# Reviewing nanobody mutations against a DUF1870 family protein

The nanobody covers a patch of a DUF1870 family protein from Kushneria phosphatilytica where a short strand lies among helices and loops. The patch offers hydrophobic side chains, charged groups and exposed backbone.

Target sequence: MRARKRNGWCVVYVAGTKRAHRKQSATRKTCRSAARNAGIWHICNATRRGDAPGKTWTINKSGPLMNGKELQALRKMLMLDVSEAASHVGHVSNRTWQYWEAGRSRIPVDVEMEMEVLKQKRAERINHIEASMEGVPFEDWDKALSLKFYQRFEDYQAEHPESTLVDWRIDQAVAAWFFADGVAQLT

Starting nanobody: QVQLQESGGGLVQAGGSLRLSCAASGRTFDLKLIGWFRQAPGKEREFVATVGDIIGFTVYADFVKGRFTLSRDNAKNMVYLQMNSLKPEDTAVYYCGAQLSYSNASKEENYDYWGQGTQVTVSS

Structure prediction before any mutation:
């Protein structure tokens, strides 16, 4: 499978010569996210090879997924405070989590992978809401789209009884994303 | 597999309110969007509002202009359309529809299941 240009297409090779998953508005950022989801470290090196039919790819992790600054940035984007991340994601003390963010100790691979899963979950929820809005002119989104913003976990859990605290925080982050872009009302 | 049943329609004076309900039954765990369309005599079925399973996101048609509020109770598999400040032009059969995917919410072709409809009549 040939790599395609970033203009409207993302080429992702997973477990063989599969064609890229098409994204209607794929960008360089979206393309990197798709590669991460599909077996990341291998695919980015191969996307411009074009003329290698039948080539197969293996998923290969060649190093840490993120450094301490990236861990902190992602935690904040997910709206997790340190104690919540340490408890629910890391299963460690606050101090241990803070050492990871400061770059003073190595982030365990399972924590890195869980944070990538949570990042994907946030992105997928945003994409699903955007797909539902496809028929609404973009200039009308701020009047057409409404999202609940649950200030307390108890209120969220009452409507989502099997949900976790992390699920609640991801949904806060999704709602905040649309509101901050000026394209949704919060209720 | 999935059945949708509307209720709550009826006759109401202009300026009044009605609450429509849509009860979902059967294999409901895959329903992503549940929404309302309406069809006035001699007109095409038009989108009113839909609610998704993600954080209760709702999408409203422009003509709603805050008069209608859509809500979803996942525990009861119910969707409610609260219609306030009703106008004679709101007179229509209101249909509940459900999608198995997150696709263009305003396109009736994307809805996989439909109810039989409930009549709403707004008198002047």
């Amino acid at each position: 499978m040939r790599a395609r240009k970033r203009n409207g297409w993302c080429v992702v090779y997973v477990a063989g010569t599969k064609r890229a998953h098409r994204k209607q508005s794929a960008t360089r950022k979206t393309c990197r996210s798709a590669a991460r989801n599909a077996g990341i470290w291998h695919i980015c090196n191969a996307t411009r090879r074009g003329d290698a039919p039948g080539k197969t790819w293996t998923i290969n992790k060649s190093g840490p997924l993120m450094n301490g600054k990236e861990l902190q940035a992602l935690r904040k984007m997910l709206m997790l405070d340190v104690s919540e991340a340490a408890s629910h994601v890391g299963h460690v003390s606050n101090r241990t989590w803070q050492y990871w963010e400061a770059g003073r100790s190595r982030i365990p691979v399972d924590v890195e992978m869980e944070m990538e899963v949570l990042k994907q979950k946030r992105a997928e929820r945003i994409n699903h809401i955007e797909a539902s809005m496809e028929g609404v002119p973009f200039e009308d989104w701020d009047k057409a789209l409404s999202l609940k913003f649950y200030q307390r976990f108890e209120d969220y859990q009452a409507e989502h009884p099997e949900s976790t605290l992390v699920d609640w925080r991801i949904d806060q982050a999704v709602a905040a994303w649309f509101f901050a872009d000026g394209v949704a009302q919060l209720t | 597999q999935v059945q949708l049943q509307e209720s709550g329609g009826g006759l109401v004076q202009a300026g009044g309110s009605l609450r429509l309900s849509c009860a979902a039954s059967g294999r409901t765990f895959d329903l992503k969007l549940i929404g309302w369309f309406r069809q006035a005599p001699g007109k095409e079925r038009e989108f009113v509002a839909t609610v998704g399973d993600i954080i209760g996101f709702t999408v409203y048609a422009d003509f709603v202009k805050g008069r209608f509020t859509l809500s979803r109770d996942n525990a009861k598999n119910m969707v409610y359309l609260q219609m306030n400040s009703l106008k004679p032009e709101d007179t229509a059969v209101y249909y509940c529809g459900a999608q198995l995917s997150y696709s263009n919410a305003s396109k009736e072709e994307n809805y996989d299941y439909w109810g039989q409809g409930t009549q709403v009549t707004v008198s002047s």

All structures and binding effects described here come from prediction, and none was measured at the bench. Residues are numbered sequentially along each chain, without an antibody numbering scheme.

Initially, the binder's CDR2 residues I54, F57 and V59 rest against the target helix spanning R125 to E134, while binder I55 reaches target L147, D171, V174 and A175. Binder I55, T58 and Y60 form backbone hydrogen bonds with target K148, S146 and A144, respectively. CDR3 meets the same helix through Y102, N104 and A105. This design is the current lead until a variant improves on it.

## L33G and S106N

L33G with S106N is strongly disfavored by the calculation. In the current lead, binder L33 in CDR1 only grazes target S132, as binder S106 does G135. The variant cannot be placed reliably, and such light contacts do not explain the setback.

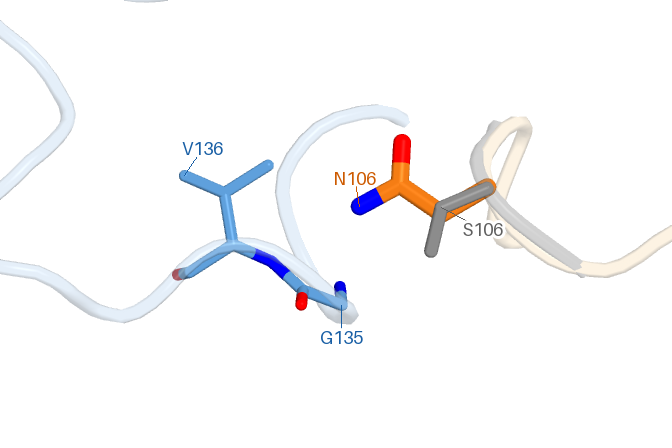
S106N is overlaid on the earlier pose near target G135 and V136, with the old side chain gray, the new one orange and target residues blue. The close-ups each come from a single predicted structure, whose polar contacts are dashed; the text goes by what most predictions agree on, which may be fewer bonds.

## I55L and S103K

With I55L and S103K, predicted binding is essentially unchanged. Leucine keeps isoleucine's contacts and adds target Y150, while lysine, like serine, merely brushes target A131 and S132. Neither mutation is adopted here.

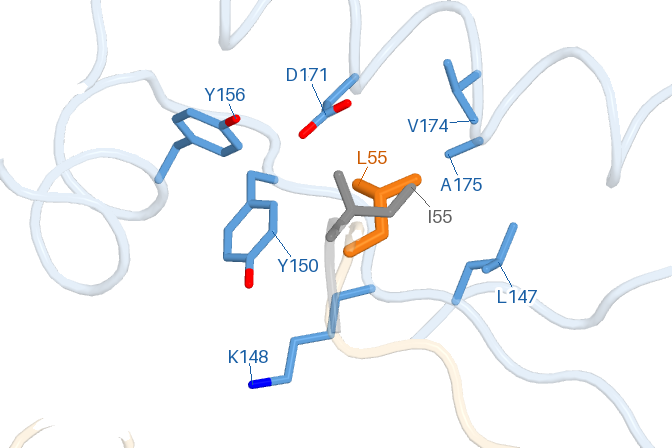
I55L is shown among target L147, Y150, D171 and V174.

## L33I and Y102W

L33I and Y102W are expected to reduce affinity sharply. Binder Y102 lies against target H128, and the variant has no dependable pose. The larger ring may fit poorly, or isoleucine's branching may disturb CDR1.

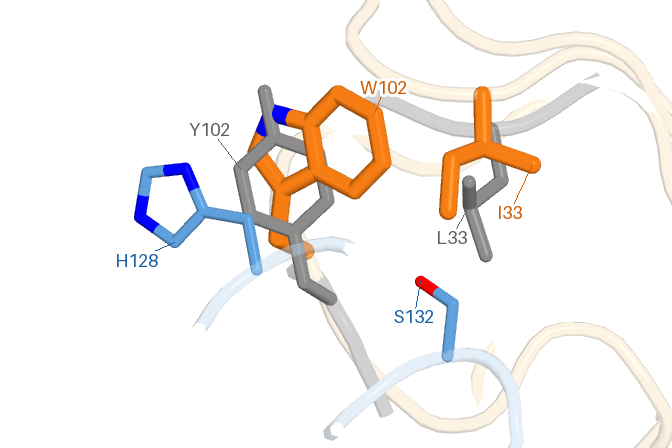
Y102W and L33I appear beside target H128 and S132.

## T58R and A105H

T58R plus A105H leaves predicted binding about the same. Both positions keep their backbone bonds, while arginine adds a salt bridge to target E159 and histidine a hydrogen bond to the target S132 backbone. Losses elsewhere may offset these gains: binder I54 leaves target H128, and binder I55 trades L147 and its K148 bond for Y150, Y156 and H160. The current lead stays.

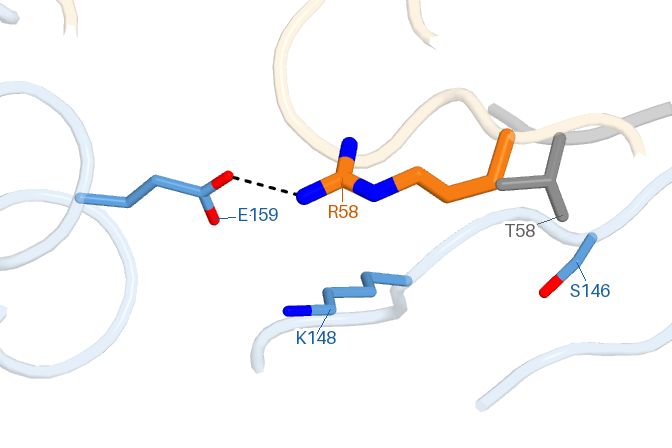
T58R is shown with target S146, K148 and E159.

## V59W and S103T

Predicted binding is reduced by V59W with S103T. Tryptophan extends valine's contact with target M133 to V136 and A144, and threonine adds a faint touch on target E134. The broader contact does not account for the decline.

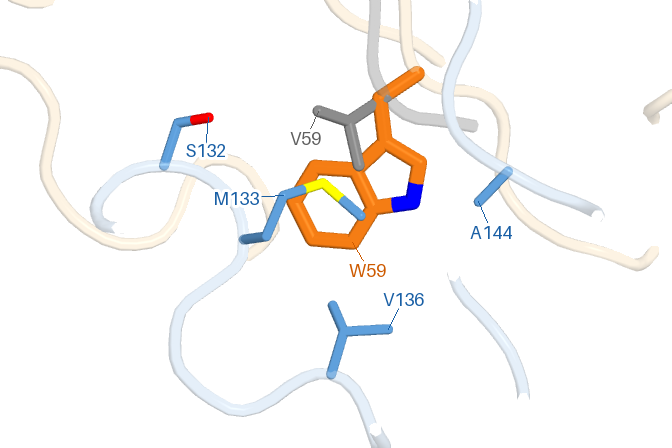
V59W is drawn near target M133, V136 and A144.

## I55F and G56Q

The calculation strongly disfavors I55F with G56Q, and no reliable pose emerges. Phenylalanine may be too bulky for isoleucine's place by target L147 and V174. Glutamine, replacing a glycine that skims target S146, could also contribute.

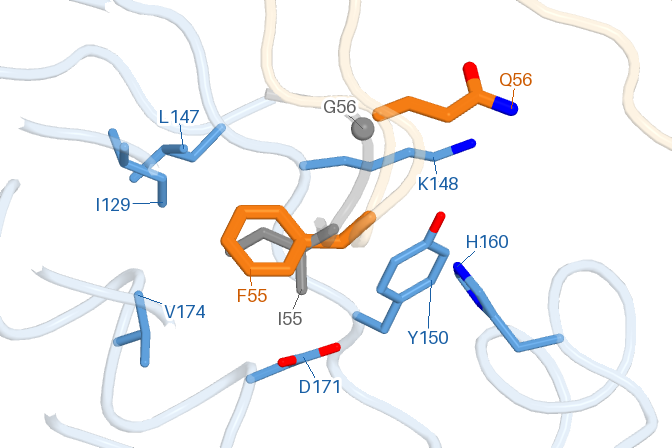
I55F and G56Q appear among target L147, K148, Y150 and V174.

## I54Y, F57Y and A105P

Together, I54Y, F57Y and A105P greatly reduce predicted binding, leaving the pose uncertain. Both tyrosines bring hydroxyls to positions that contacted the hydrophobic target I129. Proline lacks an amide hydrogen and could disrupt alanine's backbone pairing with target S132, but no single cause is isolated.

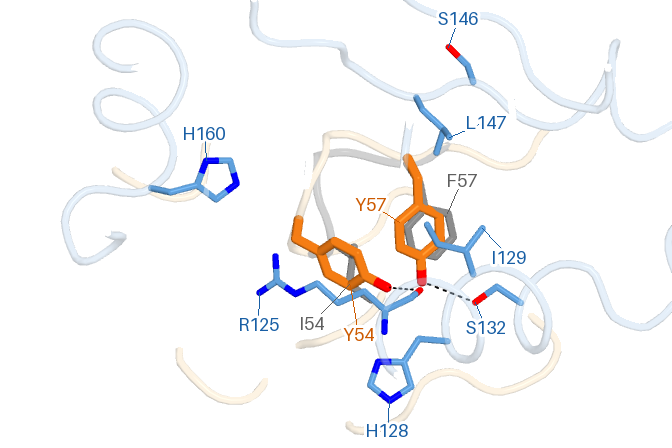
F57Y and I54Y are shown with target R125, H128, I129 and L147.

## L33N and S103Y

L33N with S103Y is expected to reduce affinity. Asparagine turns a glancing contact with target S132 into a hydrogen bond, while tyrosine remains peripheral. Binder Y60 loses its backbone bond to target A144, which may outweigh the gain.

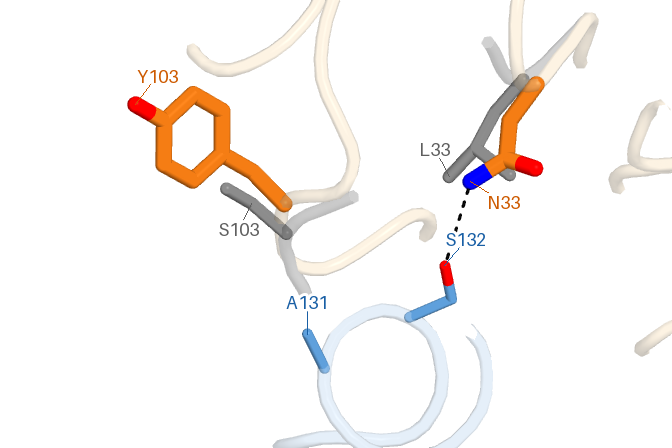
S103Y and L33N appear near target A131 and S132.

## F29S, S103K and N104D

F29S, S103K and N104D improve predicted binding, and all enter the current lead. Aspartate keeps asparagine's contact with target E134 and adds a hydrogen bond to the G135 backbone. This is a plausible but unisolated cause, since binder position 29 has no consistent target contact and 103 stays marginal.

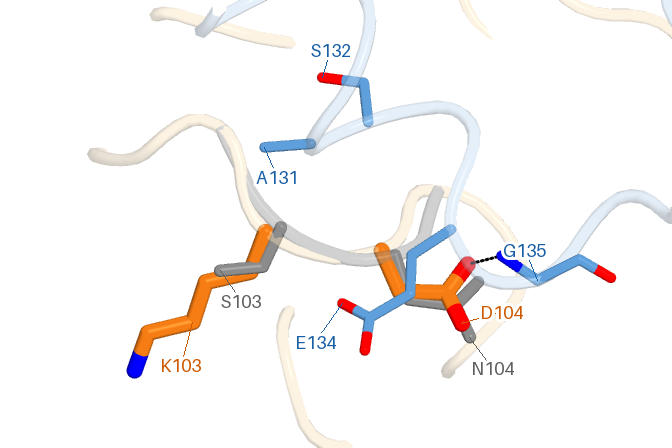
N104D and S103K are drawn with target A131, S132, E134 and G135.

## I55L and A105V

I55L with A105V is favored by the calculation and carried forward. Leucine again adds target Y150. Valine preserves the backbone bond to target S132 and also nestles against that residue. Since I55L was part of a neutral pair earlier, valine's modest extra bulk may matter more.

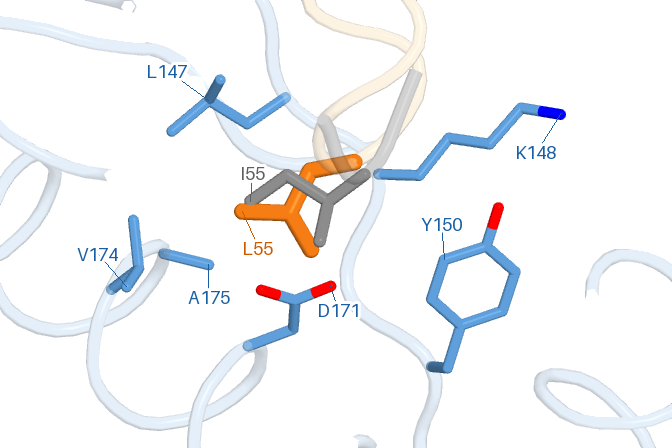
I55L appears with target L147, K148, Y150 and V174.

## I54F and L55K

Predicted binding is greatly reduced with I54F and L55K. Phenylalanine retains target R125, H128 and I129. Lysine, however, abandons leucine's site and the backbone bond to target K148, meeting Y156, H160 and S163 instead. That largely hydrophobic site probably accommodates a long, charged side chain poorly, despite target D171.

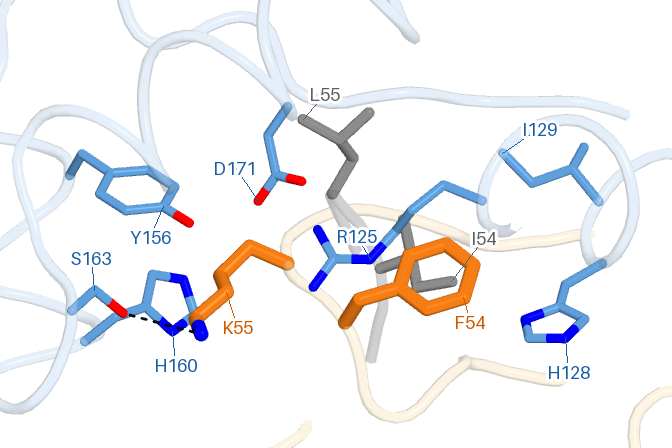
L55K and I54F are shown with target H128, Y156, H160 and S163.

## D53H, L55M and F57Y

The combination of D53H, L55M and F57Y is disfavored by the calculation. Histidine, like aspartate, hardly reaches target H160, and tyrosine replaces packing against target S132 with a hydrogen bond. Methionine loses target L147, Y150 and the K148 backbone bond, so a looser hold on the strand may contribute.

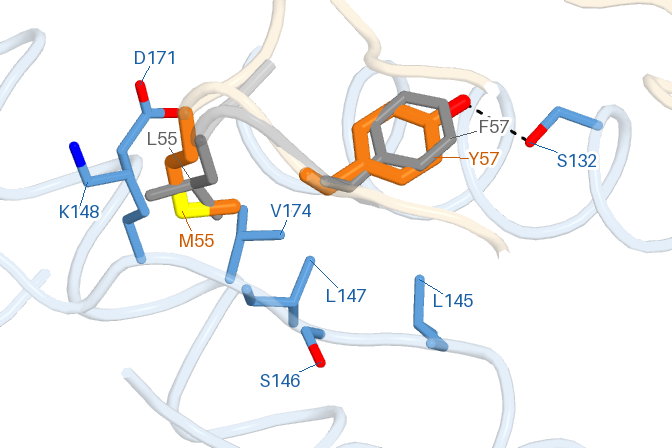
L55M and F57Y appear among target S132, L147, K148 and D171.

## G56D

G56D is expected to enhance affinity and joins the current lead. Where glycine only skimmed target S146, aspartate lies against K148 and forms a salt bridge with it. This lone mutation owns the gain, most likely through charge pairing.

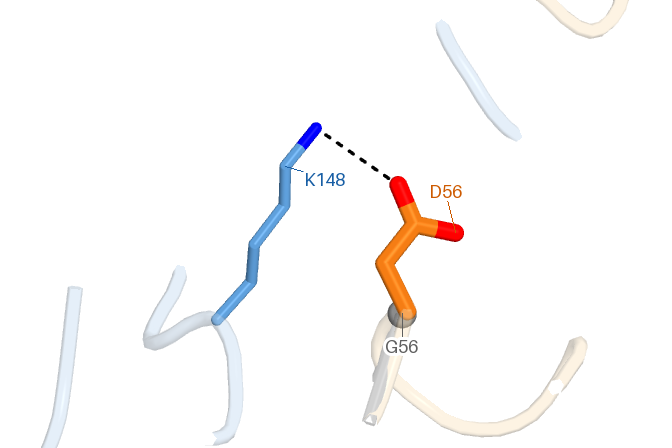
G56D is shown beside target K148.

## L55A and D56E

With L55A and D56E, predicted binding is improved, and both are kept. Alanine gives up target Y150, V174 and A175, but retains L147 and the K148 bond, and its backbone now hydrogen-bonds to D171. The longer glutamate keeps the salt bridge, reaches target H160 and hydrogen-bonds to Y150, although it approaches the like-charged E159. Binder Y102 also gains backbone bonding to target S132. The smaller residue may let the loop settle while its neighbor takes over Y150.

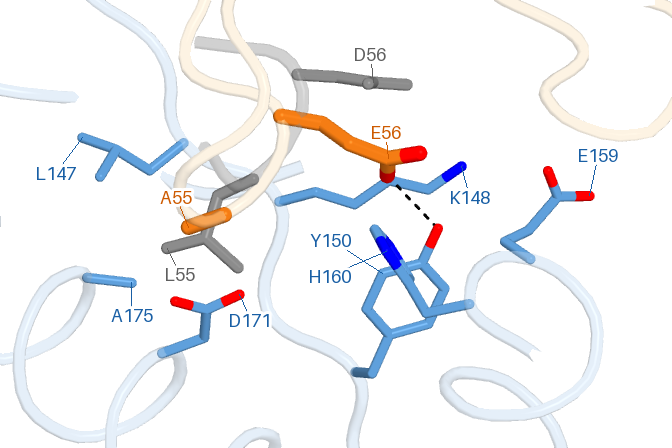
L55A and D56E are drawn with target K148, Y150, H160 and D171.

## D53N and V105F

D53N with V105F is expected to reduce affinity substantially, and the variant has no trustworthy placement. Phenylalanine may crowd the spot where valine meets target S132. Binder D53 scarcely contacts target H160, but losing its charge could still matter.

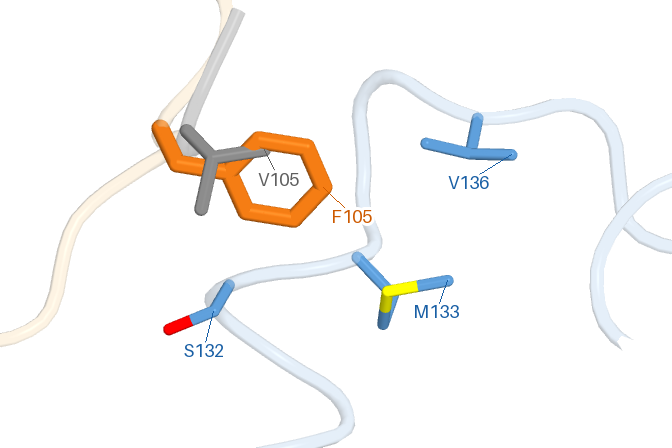
V105F is overlaid on the earlier pose near target S132, M133 and V136.

## Y102F and S106Y

The calculation disfavors Y102F with S106Y. Phenylalanine still meets target H128 but loses the backbone bonding to S132. Binder position 106 goes from grazing target G135 to resting on V136. Either mutation could have shifted CDR3.

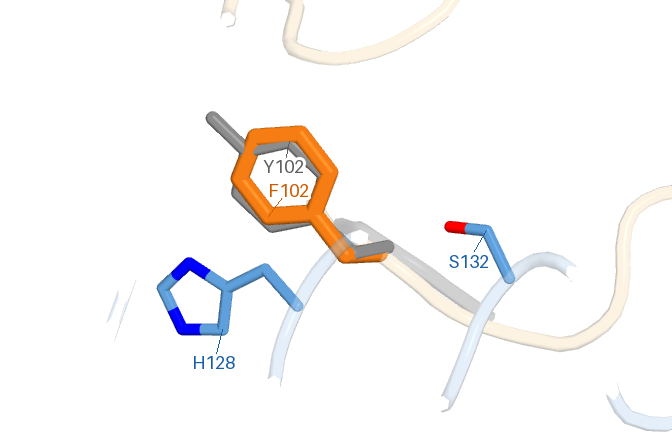
Y102F appears beside target H128 and S132.

## L33Q and I54Y

After L33Q and I54Y, predicted binding is roughly unchanged, so the current lead stands. Glutamine hydrogen-bonds to target S132, and tyrosine bonds to H128 while losing I129. The binder also loses the E56 salt bridge and the Y102 backbone bonds, so gains and losses may cancel.

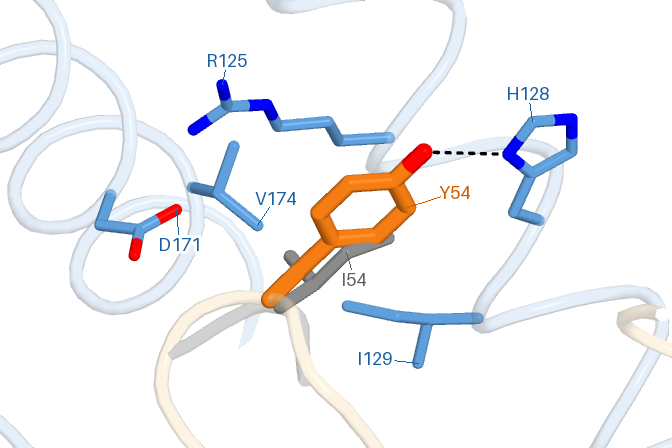
I54Y is shown with target R125, H128 and I129.

## A55R and Y102T

A55R plus Y102T is heavily disfavored by the calculation, with no credible pose. Arginine puts a long, charged side chain where alanine meets target L147, echoing the lysine variant. Threonine removes the ring that lay against target H128, so either could be responsible.

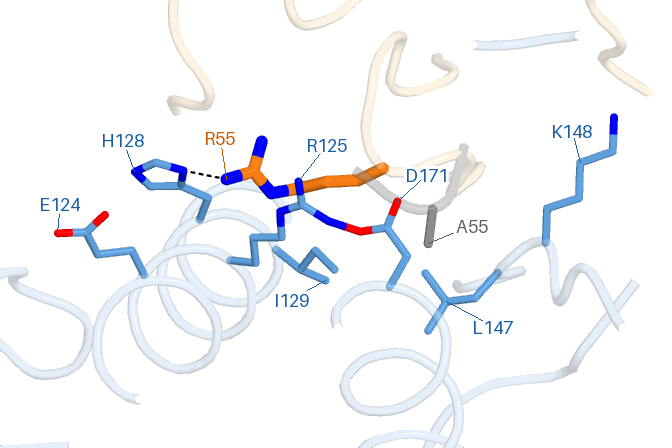
A55R is drawn among target R125, I129, L147 and D171.

## The final design: F29S, I55A, G56E, S103K, N104D and A105V

The best design is the lead established by L55A and D56E. Its predicted binding is greatly improved over the start, and its interface is modelled with confidence.

Final sequence: QVQLQESGGGLVQAGGSLRLSCAASGRTSDLKLIGWFRQAPGKEREFVATVGDIAEFTVYADFVKGRFTLSRDNAKNMVYLQMNSLKPEDTAVYYCGAQLSYKDVSKEENYDYWGQGTQVTVSS

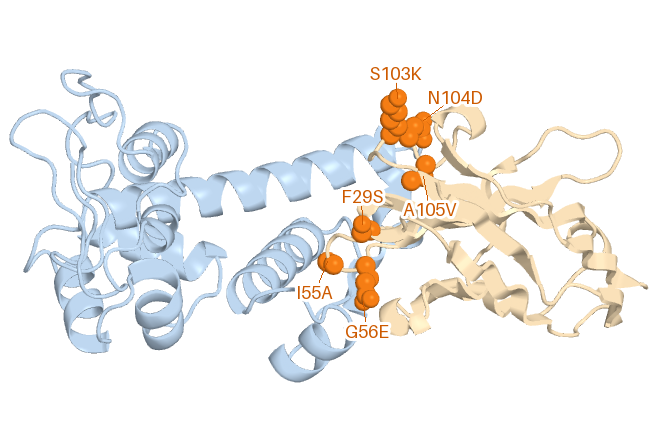
The whole complex shows the target in pale blue and the binder in pale orange, with side chains that differ from the start as orange spheres.

## What the predictions favor on this target

The predictions favor a binder that pairs its backbone with target A144, S146 and K148 through positions 60, 58 and 55, while hydrophobic I54, F57 and V59 cover the neighboring helix. The clearest preference is an acidic residue at binder position 56, facing target K148. Glutamate there, beside alanine at 55, is the best combination tried.

In CDR3, the favored arrangement has Y102 against target H128, D104 bonded to the target G135 backbone, and a compact V105 against target S132, although these preferences rest on combined mutations.

Variants with lysine, arginine or phenylalanine at binder position 55, proline or phenylalanine at 105, or any tested replacement of Y102 all fare worse, always alongside other mutations. The predictions argue for avoiding these choices, and for distrusting new contacts that come at the expense of existing backbone pairing.